Substitutions in a minibinder against an ArsR-type helix-turn-helix protein

Target, an HTH arsR-type domain-containing protein: MLTIAPRLDVMNRLGRAMADPTRSRILLSLLEAPGYPAQLAETLGLTRTNVSNHLACLRDCGIVVAEPEGRRTRYEIVDAHLTTALNTLLETTLAVDEDAVCLDPQCPVAGCCDVDEGR

Starting binder, 93 residues: NELERRLELLELFIRIFKEVAPKVVAEIVKNKPELLNNKDAFQDYINDEHERALKERGIDSNDPADYDMDIFISIARKMIRKEWDAVQKARAQ

Modelled complex:
């Protein structure tokens, strides 16, 4: 049974979900339309296994829902508010210095906050 | 029957994964150490090599239904997590 995550947990789940480039490509595709694992794999040039794995991660994080359709499973973003928020987020401007080095010695990420602690 | 065929296909995916994953992990340790700093990339590479192994054996990765793929993914994640933890422990020593 699904439950409503507290606001702090929402922030953390979204952060973890978006921190992976491959998972983000899948999420961006789902902003346009619902998707199926095999179709997403073909469209994005990814293996079926990796697409299915990343979709399971998004589902477990509460970001997407899965609906059975015979042999296929249809994935879509859980809530229209989330779709709107992500689209608005994509309109933001980030001033990026491609040569900048992260000065946090505990941050493992050259591109900011690519944390290897996963989950 | 149909159920038996589904279970045989799932078992085949798992069996090949068990064969391939340790060899790929050894390759990563030796030749691709950058993947040891990114669990998602480590996992992606192993899954890519598993799918390549399926293709080499004439097995269509799109053949299983999505609900059977979900079962396989659950098992594969557990095996990959075990490999990841073992490698990280060895590096810390």
């Amino acid at each position: 049974m699904l439950t409503i995550a507290p606001r702090l947990d929402v922030m953390n789940r979204l952060g973890r979900a978006m921190a992976d480039p491959t998972r983000s490509r899948i999420l961006l595709s789902l902003l346009e339309a619902p998707g199926y694992p095999a179709q997403l794999a073909e469209t994005l040039g990814l293996t079926r296994t990796n697409v299915s794995n990343h979709l399971a991660c998004l589902r477990d994080c509460g970001i997407v829902v899965a609906e059975p359709e015979g042999r296929r499973t249809r994935y879509e973003i859980v809530d229209a508010h989330l779709t709107t928020a992500l689209n608005t987020l994509l309109e933001t401007t980030l001033a990026v210095d491609e040569d900048a080095v992260c000065l946090d010695p505990q941050c493992p990420v050259a591109g900011c906050c690519d944390v290897d602690e996963g989950r | 029957n149909e159920l038996e065929r589904r279970l045989e296909l799932l078992e085949l995916f798992i069996r090949i994964f068990k064969e391939v994953a340790p060899k790929v992990v050894a390759e990563i340790v030796k030749n691709k150490p950058e993947l040891l700093n990114n669990k998602d990339a480590f996992q992606d590479y192993i899954n890519d090599e598993h799918e390549r192994a399926l293709k080499e054996r004439g097995i269509d990765s799109n053949d299983p239904a999505d609900y059977d793929m979900d079962i396989f993914i659950s098992i594969a994640r557990k095996m990959i997590r075990k490999e990841w933890d073992a490698v990280q422990k060895a590096r810390a020593q």

The site centred on the target's helical stretch from Arg48 to Asp60, flanked by Asp20 and Arg23 on one side and Pro37 and Arg71 to Thr73 on the other. The binder covered it with helix 3, helix 4 and the loop between them. All structures and binding effects here are model predictions, and experiments might show otherwise.

Each design was compared with the reference, the best design up to that point. Substituted residues are always the binder's.

Design 1. Asparagine went in place of Asp48, which had hydrogen-bonded to target Thr47 and Asn50, and proline in place of Ala65, which had rested against target Arg71. The pair was predicted to be very harmful, and the starting binder remained the reference. No reliable binding pose emerged, so neither the lost charge nor the stiffer loop could be singled out.

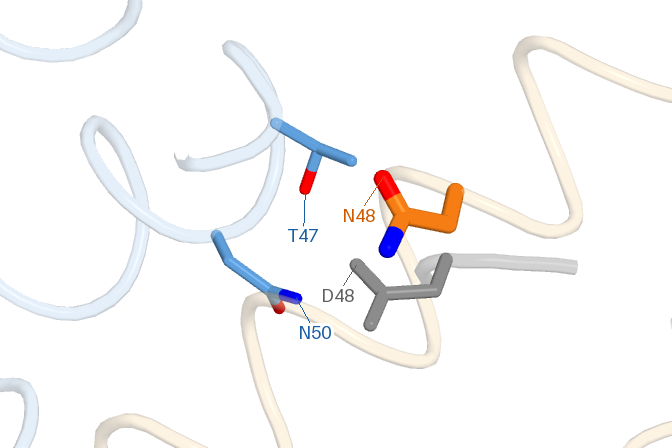
Asparagine in place of Asp48, overlaid on the reference pose by target Thr47 and Asn50, with the old side chain gray, the new one orange and target residues blue. In every panel, a dashed line is a polar contact in that particular model; the description keeps to bonds found in a majority of the models.

Design 2. This had alanine in place of Leu36, which had no lasting target contact, and glutamate in place of Tyr67, which had grazed target Gly70 and Arg71. It was predicted to be severely harmful and was dropped. The binder could not be placed with confidence. Such faint contacts did not explain the loss, though removing two bulky side chains may have weakened the binder's own packing.

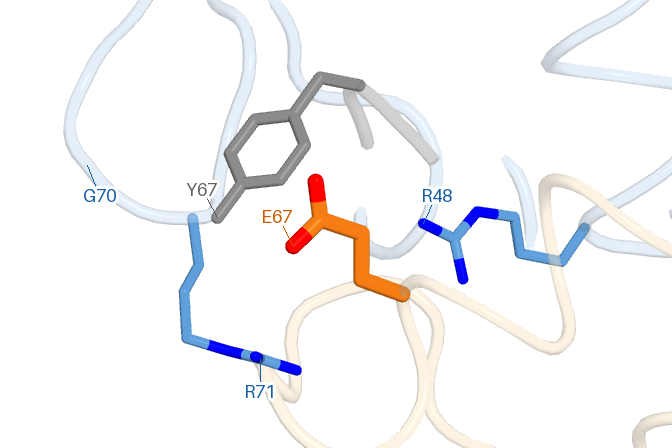
Glutamate in place of Tyr67, overlaid on the reference pose near target Gly70 and Arg71.

Design 3. The substitutions were tyrosine in place of Leu36, histidine in place of Asn38, arginine in place of Asp66 and glutamine in place of Arg77. Leu36 and Asn38 had no steady target partners. Asp66 had formed a salt bridge with target Arg48, hydrogen-bonded to the target backbone at Arg71 and Thr73, and packed against Pro37, Arg72 and Thr73. Arg77 had engaged target Asn53, Ala56 and Asp60. Predicted to be very harmful, the set was discarded. It gave no dependable pose. A positive charge among target arginines was a plausible cause, though not an isolated one.

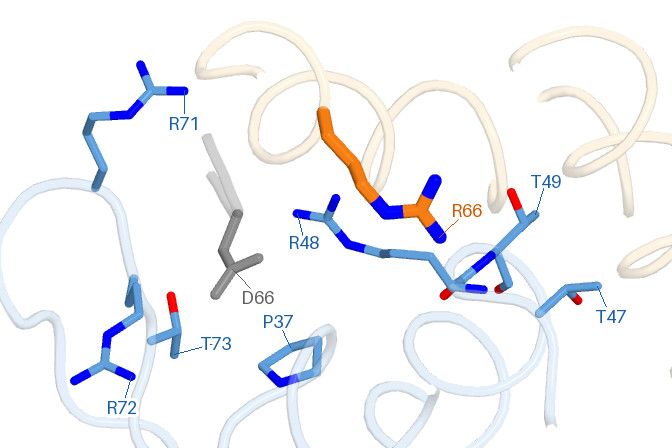
Arginine in place of Asp66, overlaid on the reference pose among target Arg48, Arg71, Arg72 and Thr73.

Design 4. Asparagine was put in place of both Asp66, the partner of target Arg48, and Arg81, which had no regular target contact. The change was predicted to be strongly harmful and was not kept. Again the pose was uncertain. Asparagine has nearly aspartate's shape but no charge, suggesting that the salt bridge mattered, although Arg81 may have supported the binder's fold.

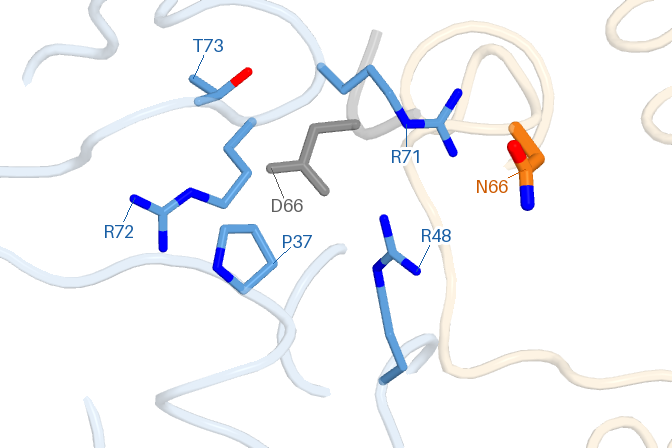
Asparagine in place of Asp66, overlaid on the reference pose beside target Pro37, Arg48 and Thr73.

Design 5. Phenylalanine in place of Asn47 was combined with proline in place of Ala65. Asn47 had touched target Thr49 and hydrogen-bonded to Asn50, while Ala65 had lain against target Arg71. This was predicted to be helpful and became the reference. Phe47 gave up the hydrogen bond and lay across target Thr49 and Asn53, Pro65 stayed on Arg71, and binder Glu51, Ser61 and Asn62 gained contacts with target Arg48. The ring probably covered the target helix better than a small amide had.

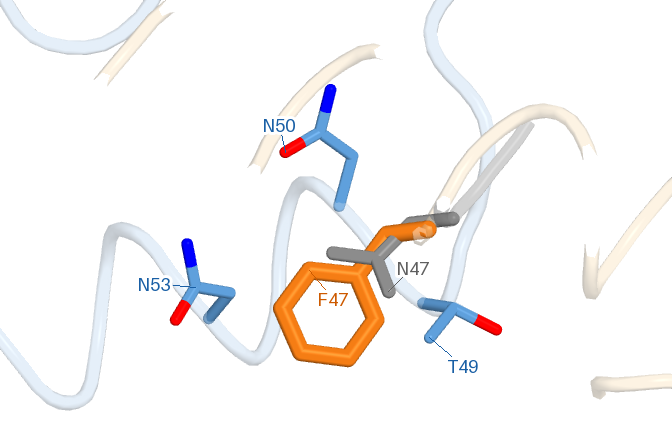
Phenylalanine in place of Asn47, by target Thr49, Asn50 and Asn53.

Design 6. This carried glutamine in place of Asp44, isoleucine in place of Phe47, asparagine in place of Ser61 and tryptophan in place of Phe72. On the target, Asp44 had contacted Asn50 and His54 close to the like-charged Asp20, Phe47 had covered Thr49 and Asn53, Ser61 had held Arg48, and Phe72 had brushed Thr49. The combination was predicted to be very harmful, leaving design 5 as the reference. Gln44 bonded to target Asn53 instead of His54, Ile47 kept the ring's partners, and Asn61 and Trp72 made no stable contact. Binder Glu51 also let go of target Arg48, so a looser hold there may have contributed.

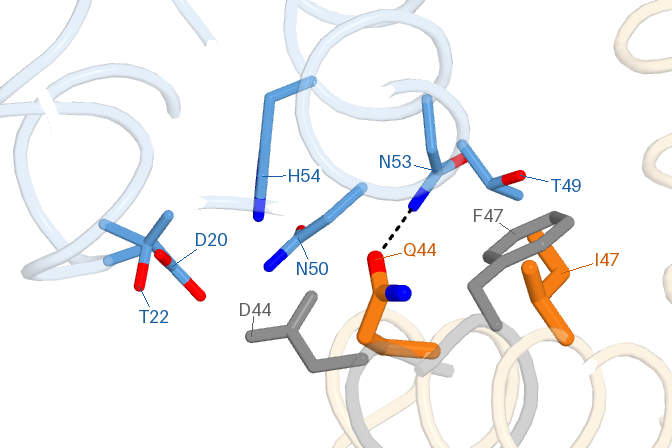
Glutamine in place of Asp44 and isoleucine in place of Phe47, near target Thr49, Asn50, Asn53 and His54.

Design 7. Methionine went in place of Phe47, which had covered target Thr49 and Asn53, and glutamate in place of Asp66, which had bridged to target Arg48. Together they were predicted to be severely harmful and were set aside. Met47 retained those partners and added Asn50, and Glu66 kept all the aspartate's contacts. Elsewhere, binder Asp48, Asn62 and Arg77 lost their bonds to target Asn50, Arg48 and Asp60, respectively. The longer acid or the more flexible hydrophobic chain may have shifted the fit.

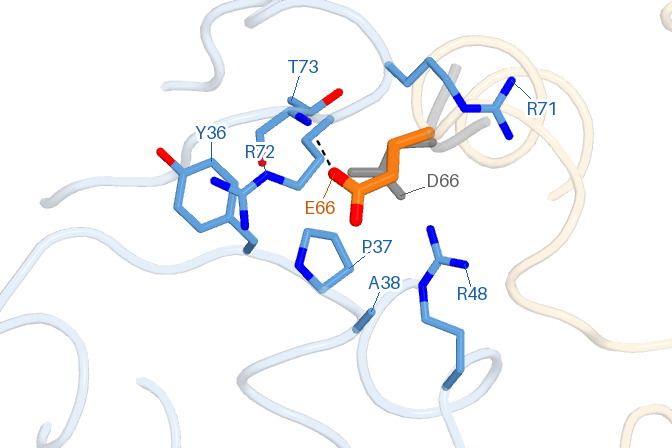
Glutamate in place of Asp66, among target Pro37, Arg48 and Arg71 to Thr73.

Design 8. Methionine in place of Pro64 came with histidine in place of Phe72. Pro64 had only skimmed target Arg48 and Arg71, and Phe72 target Thr49. The pair was predicted to be helpful, and both were carried forward in a new reference. The Met64 backbone hydrogen-bonded to target Arg48, binder Asn62 exchanged its Arg48 bond for a backbone bond to Arg71, and binder Phe47 gained a backbone bond to target Thr49. His72 had no steady contact. Removing a proline may have let the loop settle between the arginines.

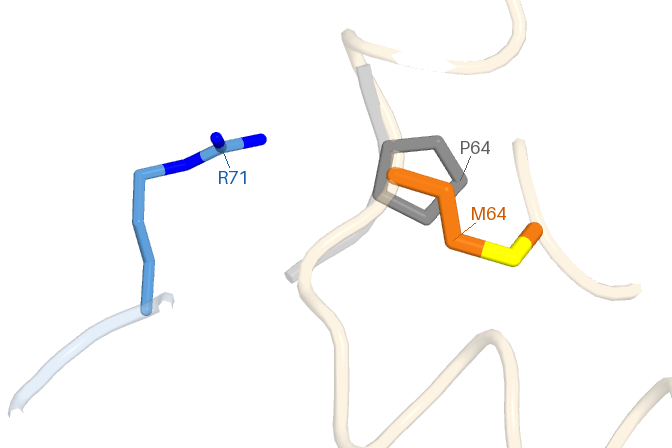
Methionine in place of Pro64, near target Arg71.

Design 9. Lysine was put in place of Gln43, which had scarcely reached target Asn53, and glutamine in place of Asn62, whose backbone had bonded to target Arg71. These were predicted to be harmless but no improvement, so design 8 stood. Lys43 stayed marginal, while Gln62 traded the backbone bond for packing against target Ala38, apparently an even exchange.

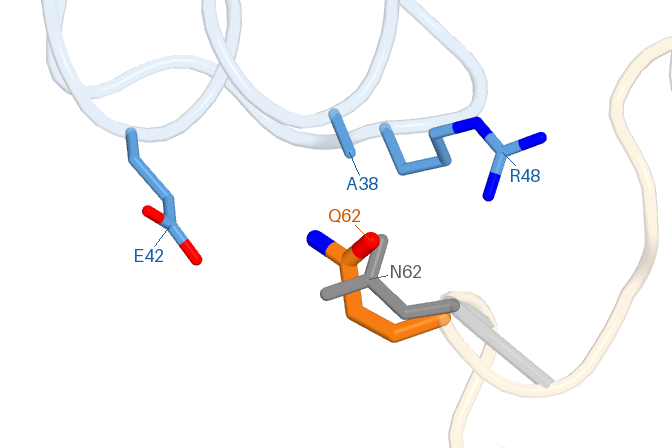
Glutamine in place of Asn62, near target Ala38, Glu42 and Arg48.

Design 10. This had aspartate in place of Asn37, which had grazed target Gln106, and leucine in place of Pro65, which had leaned on target Arg71. The outcome was predicted to be neutral, and the reference was unchanged. Asp37 had no lasting contact and Leu65 still met Arg71. Binder residues 61, 62 and 64 lost backbone bonds to the target, suggesting that those bonds were dispensable.

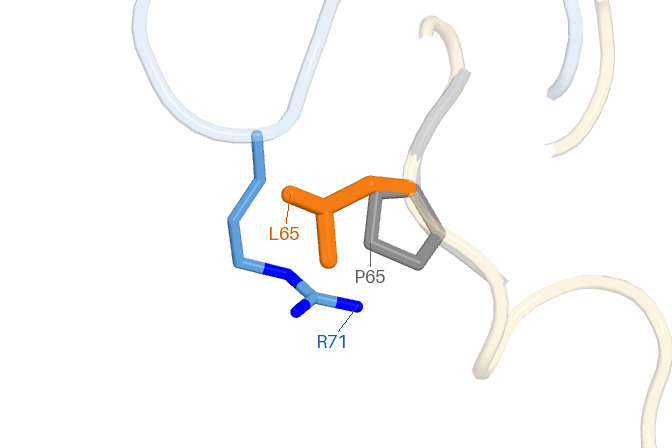
Leucine in place of Pro65, against target Arg71.

Design 11. Phenylalanine went in place of Asn62 and glutamine in place of Met64, whose backbones had bonded to target Arg71 and Arg48, respectively. This was predicted to be very harmful and was not retained. Phe62 pressed against target Ala38, Ala41, Glu42 and Arg48, Gln64 made only glancing contact, and binder Arg77 lost its salt bridge to target Asp60. The bulky ring may have displaced the binder, or the methionine may have been missed.

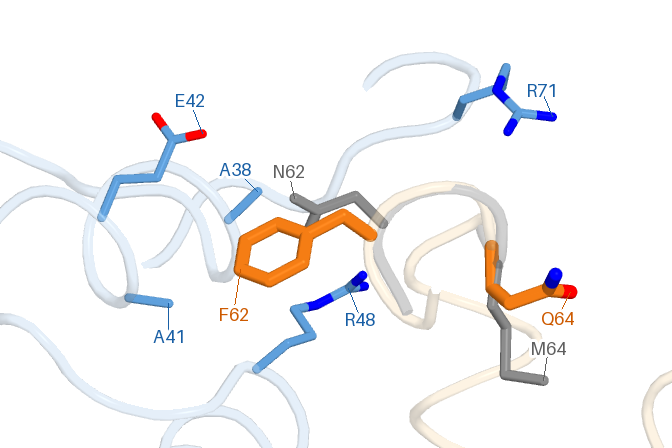
Phenylalanine in place of Asn62 and glutamine in place of Met64, by target Ala38, Glu42, Arg48 and Arg71.

Design 12. Asparagine in place of Glu51 accompanied aspartate in place of Asn62. Glu51 had packed against target Thr47 and Arg48 and hydrogen-bonded to Arg48 and Thr49, while Asn62 had its backbone bond to target Arg71. Predicted to be harmless, without a gain, the pair left design 8 as the reference. Asn51 touched only Thr47, but Asp62 kept the backbone bond and added a salt bridge to Arg48. One acid may have compensated for the other.

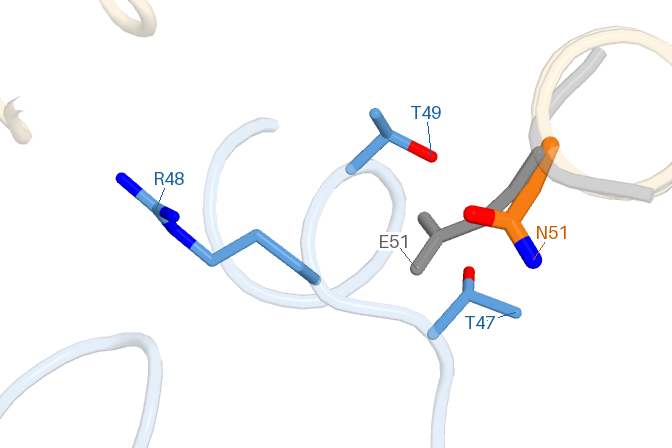
Asparagine in place of Glu51, beside target Thr47, Arg48 and Thr49.

Design 13. The substitutions were glutamate in place of Asn31, serine in place of Asp44, asparagine in place of Asp48 and phenylalanine in place of His50. Asn31 and His50 had no steady target contact. Asp44 had met target Asn50 and His54 near Asp20, and Asp48 had bonded to target Thr47 and Asn50. The set was predicted to be helpful and became the reference. Ser44 hydrogen-bonded to Asn50 and His54, Asn48 held Thr47, Phe50 packed against target Thr49, and Glu31 stayed clear. Less repulsion from Asp20 and better cover over Thr49 were both plausible reasons. Asn48 and Pro65, the pair from design 1, now coexisted, so their effect evidently depended on the surrounding sequence.

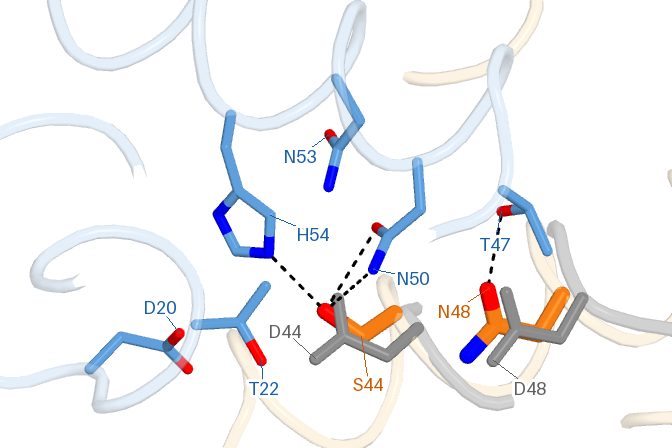
Serine in place of Asp44 and asparagine in place of Asp48, near target Asp20, Thr47, Asn50 and His54.

Design 14. Asparagine went in place of Asp40, which had formed a salt bridge with target Arg23 beside Asp20, and lysine in place of Glu51, which had engaged target Thr47 to Thr49. The result was predicted to be severely harmful, and design 13 stood. No trustworthy pose was found. Losing the bridge, bringing a positive charge near target Arg48, or both could have been responsible.

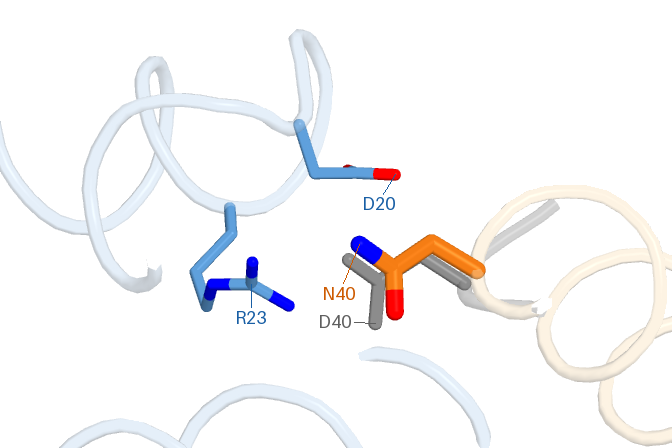
Asparagine in place of Asp40, overlaid on the reference pose by target Asp20 and Arg23.

Design 15. Alanine in place of Pro65, which had rested on target Arg71, and phenylalanine in place of His72, which had no stable target contact, restored two starting residues. This was predicted to be harmless, though no better, and was not adopted. Ala65 still touched Arg71 and Phe72 found no regular partner. That pointed to Phe47 and Met64 as the likelier sources of the gains in designs 5 and 8, although the background had since changed.

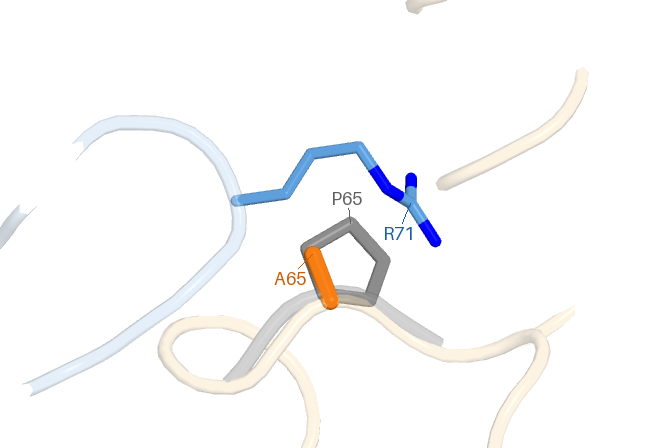
Alanine in place of Pro65, against target Arg71.

Design 16. This had phenylalanine in place of Asp40, the partner of target Arg23, and aspartate in place of Glu51, which had contacted target Thr47 to Thr49. It was predicted to be harmful and was not kept. Phe40 only brushed target Asp20 and Arg23, while Asp51 bonded to both threonines but no longer touched Arg48. Since design 12 had tolerated a shorter residue at 51, the lost Arg23 salt bridge was the likelier cause.

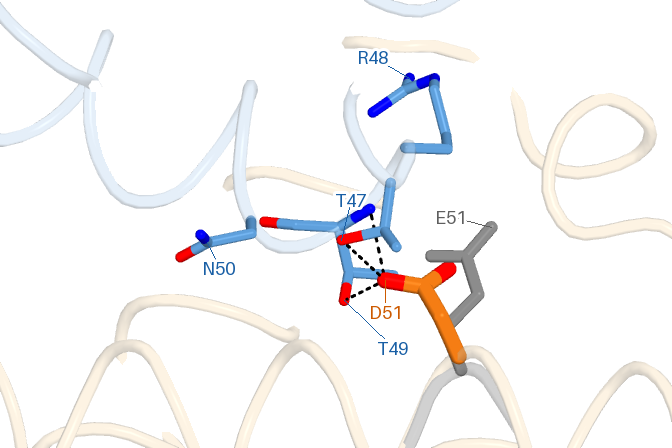
Aspartate in place of Glu51, by target Thr47, Arg48, Thr49 and Asn50.

Design 13 was the best overall, with a confidently modelled interface, and was predicted to be a large improvement on the start.

Final binder: NELERRLELLELFIRIFKEVAPKVVAEIVKEKPELLNNKDAFQSYIFNEFERALKERGIDSNDMPDYDMDIHISIARKMIRKEWDAVQKARAQ

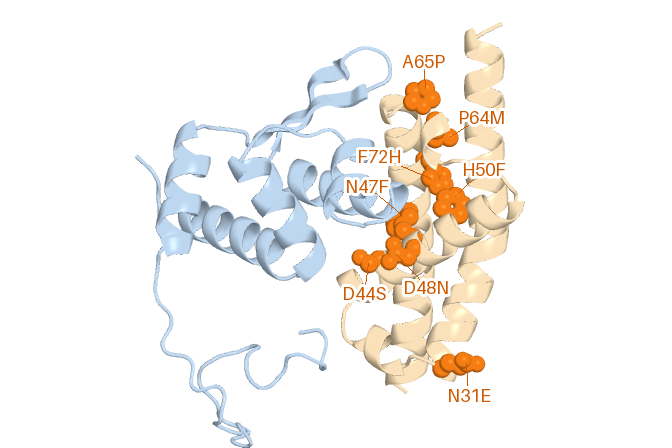
The whole final complex, with the target pale blue, the binder pale orange and side chains that differ from the start as orange spheres.

The predictions favored a binder that met the target's arginines with acids: Asp40 at Arg23, Asp66 at Arg48 and the untested Asp70 at Arg59. On binder helix 3 they favored aromatic rings at 47 and 50 over target Thr49, a small neutral hydrogen-bonding residue at 44 facing Asn50 and His54, and polar residues at 48 and 51 beside Thr47. On helix 4, Met69 and Ile73 supplied hydrophobic packing and Arg77 held target Asn53. In the loop, methionine was favored at 64, while 62 accepted several polar residues and 65 accepted alanine, proline or leucine.

The predictions argued against replacing Asp40 or Asp66, even conservatively, and against exchanging Phe47 for an aliphatic residue, adding a ring at 62 or putting a positive charge at 51. Because every design combined substitutions, each of these preferences remained an inference.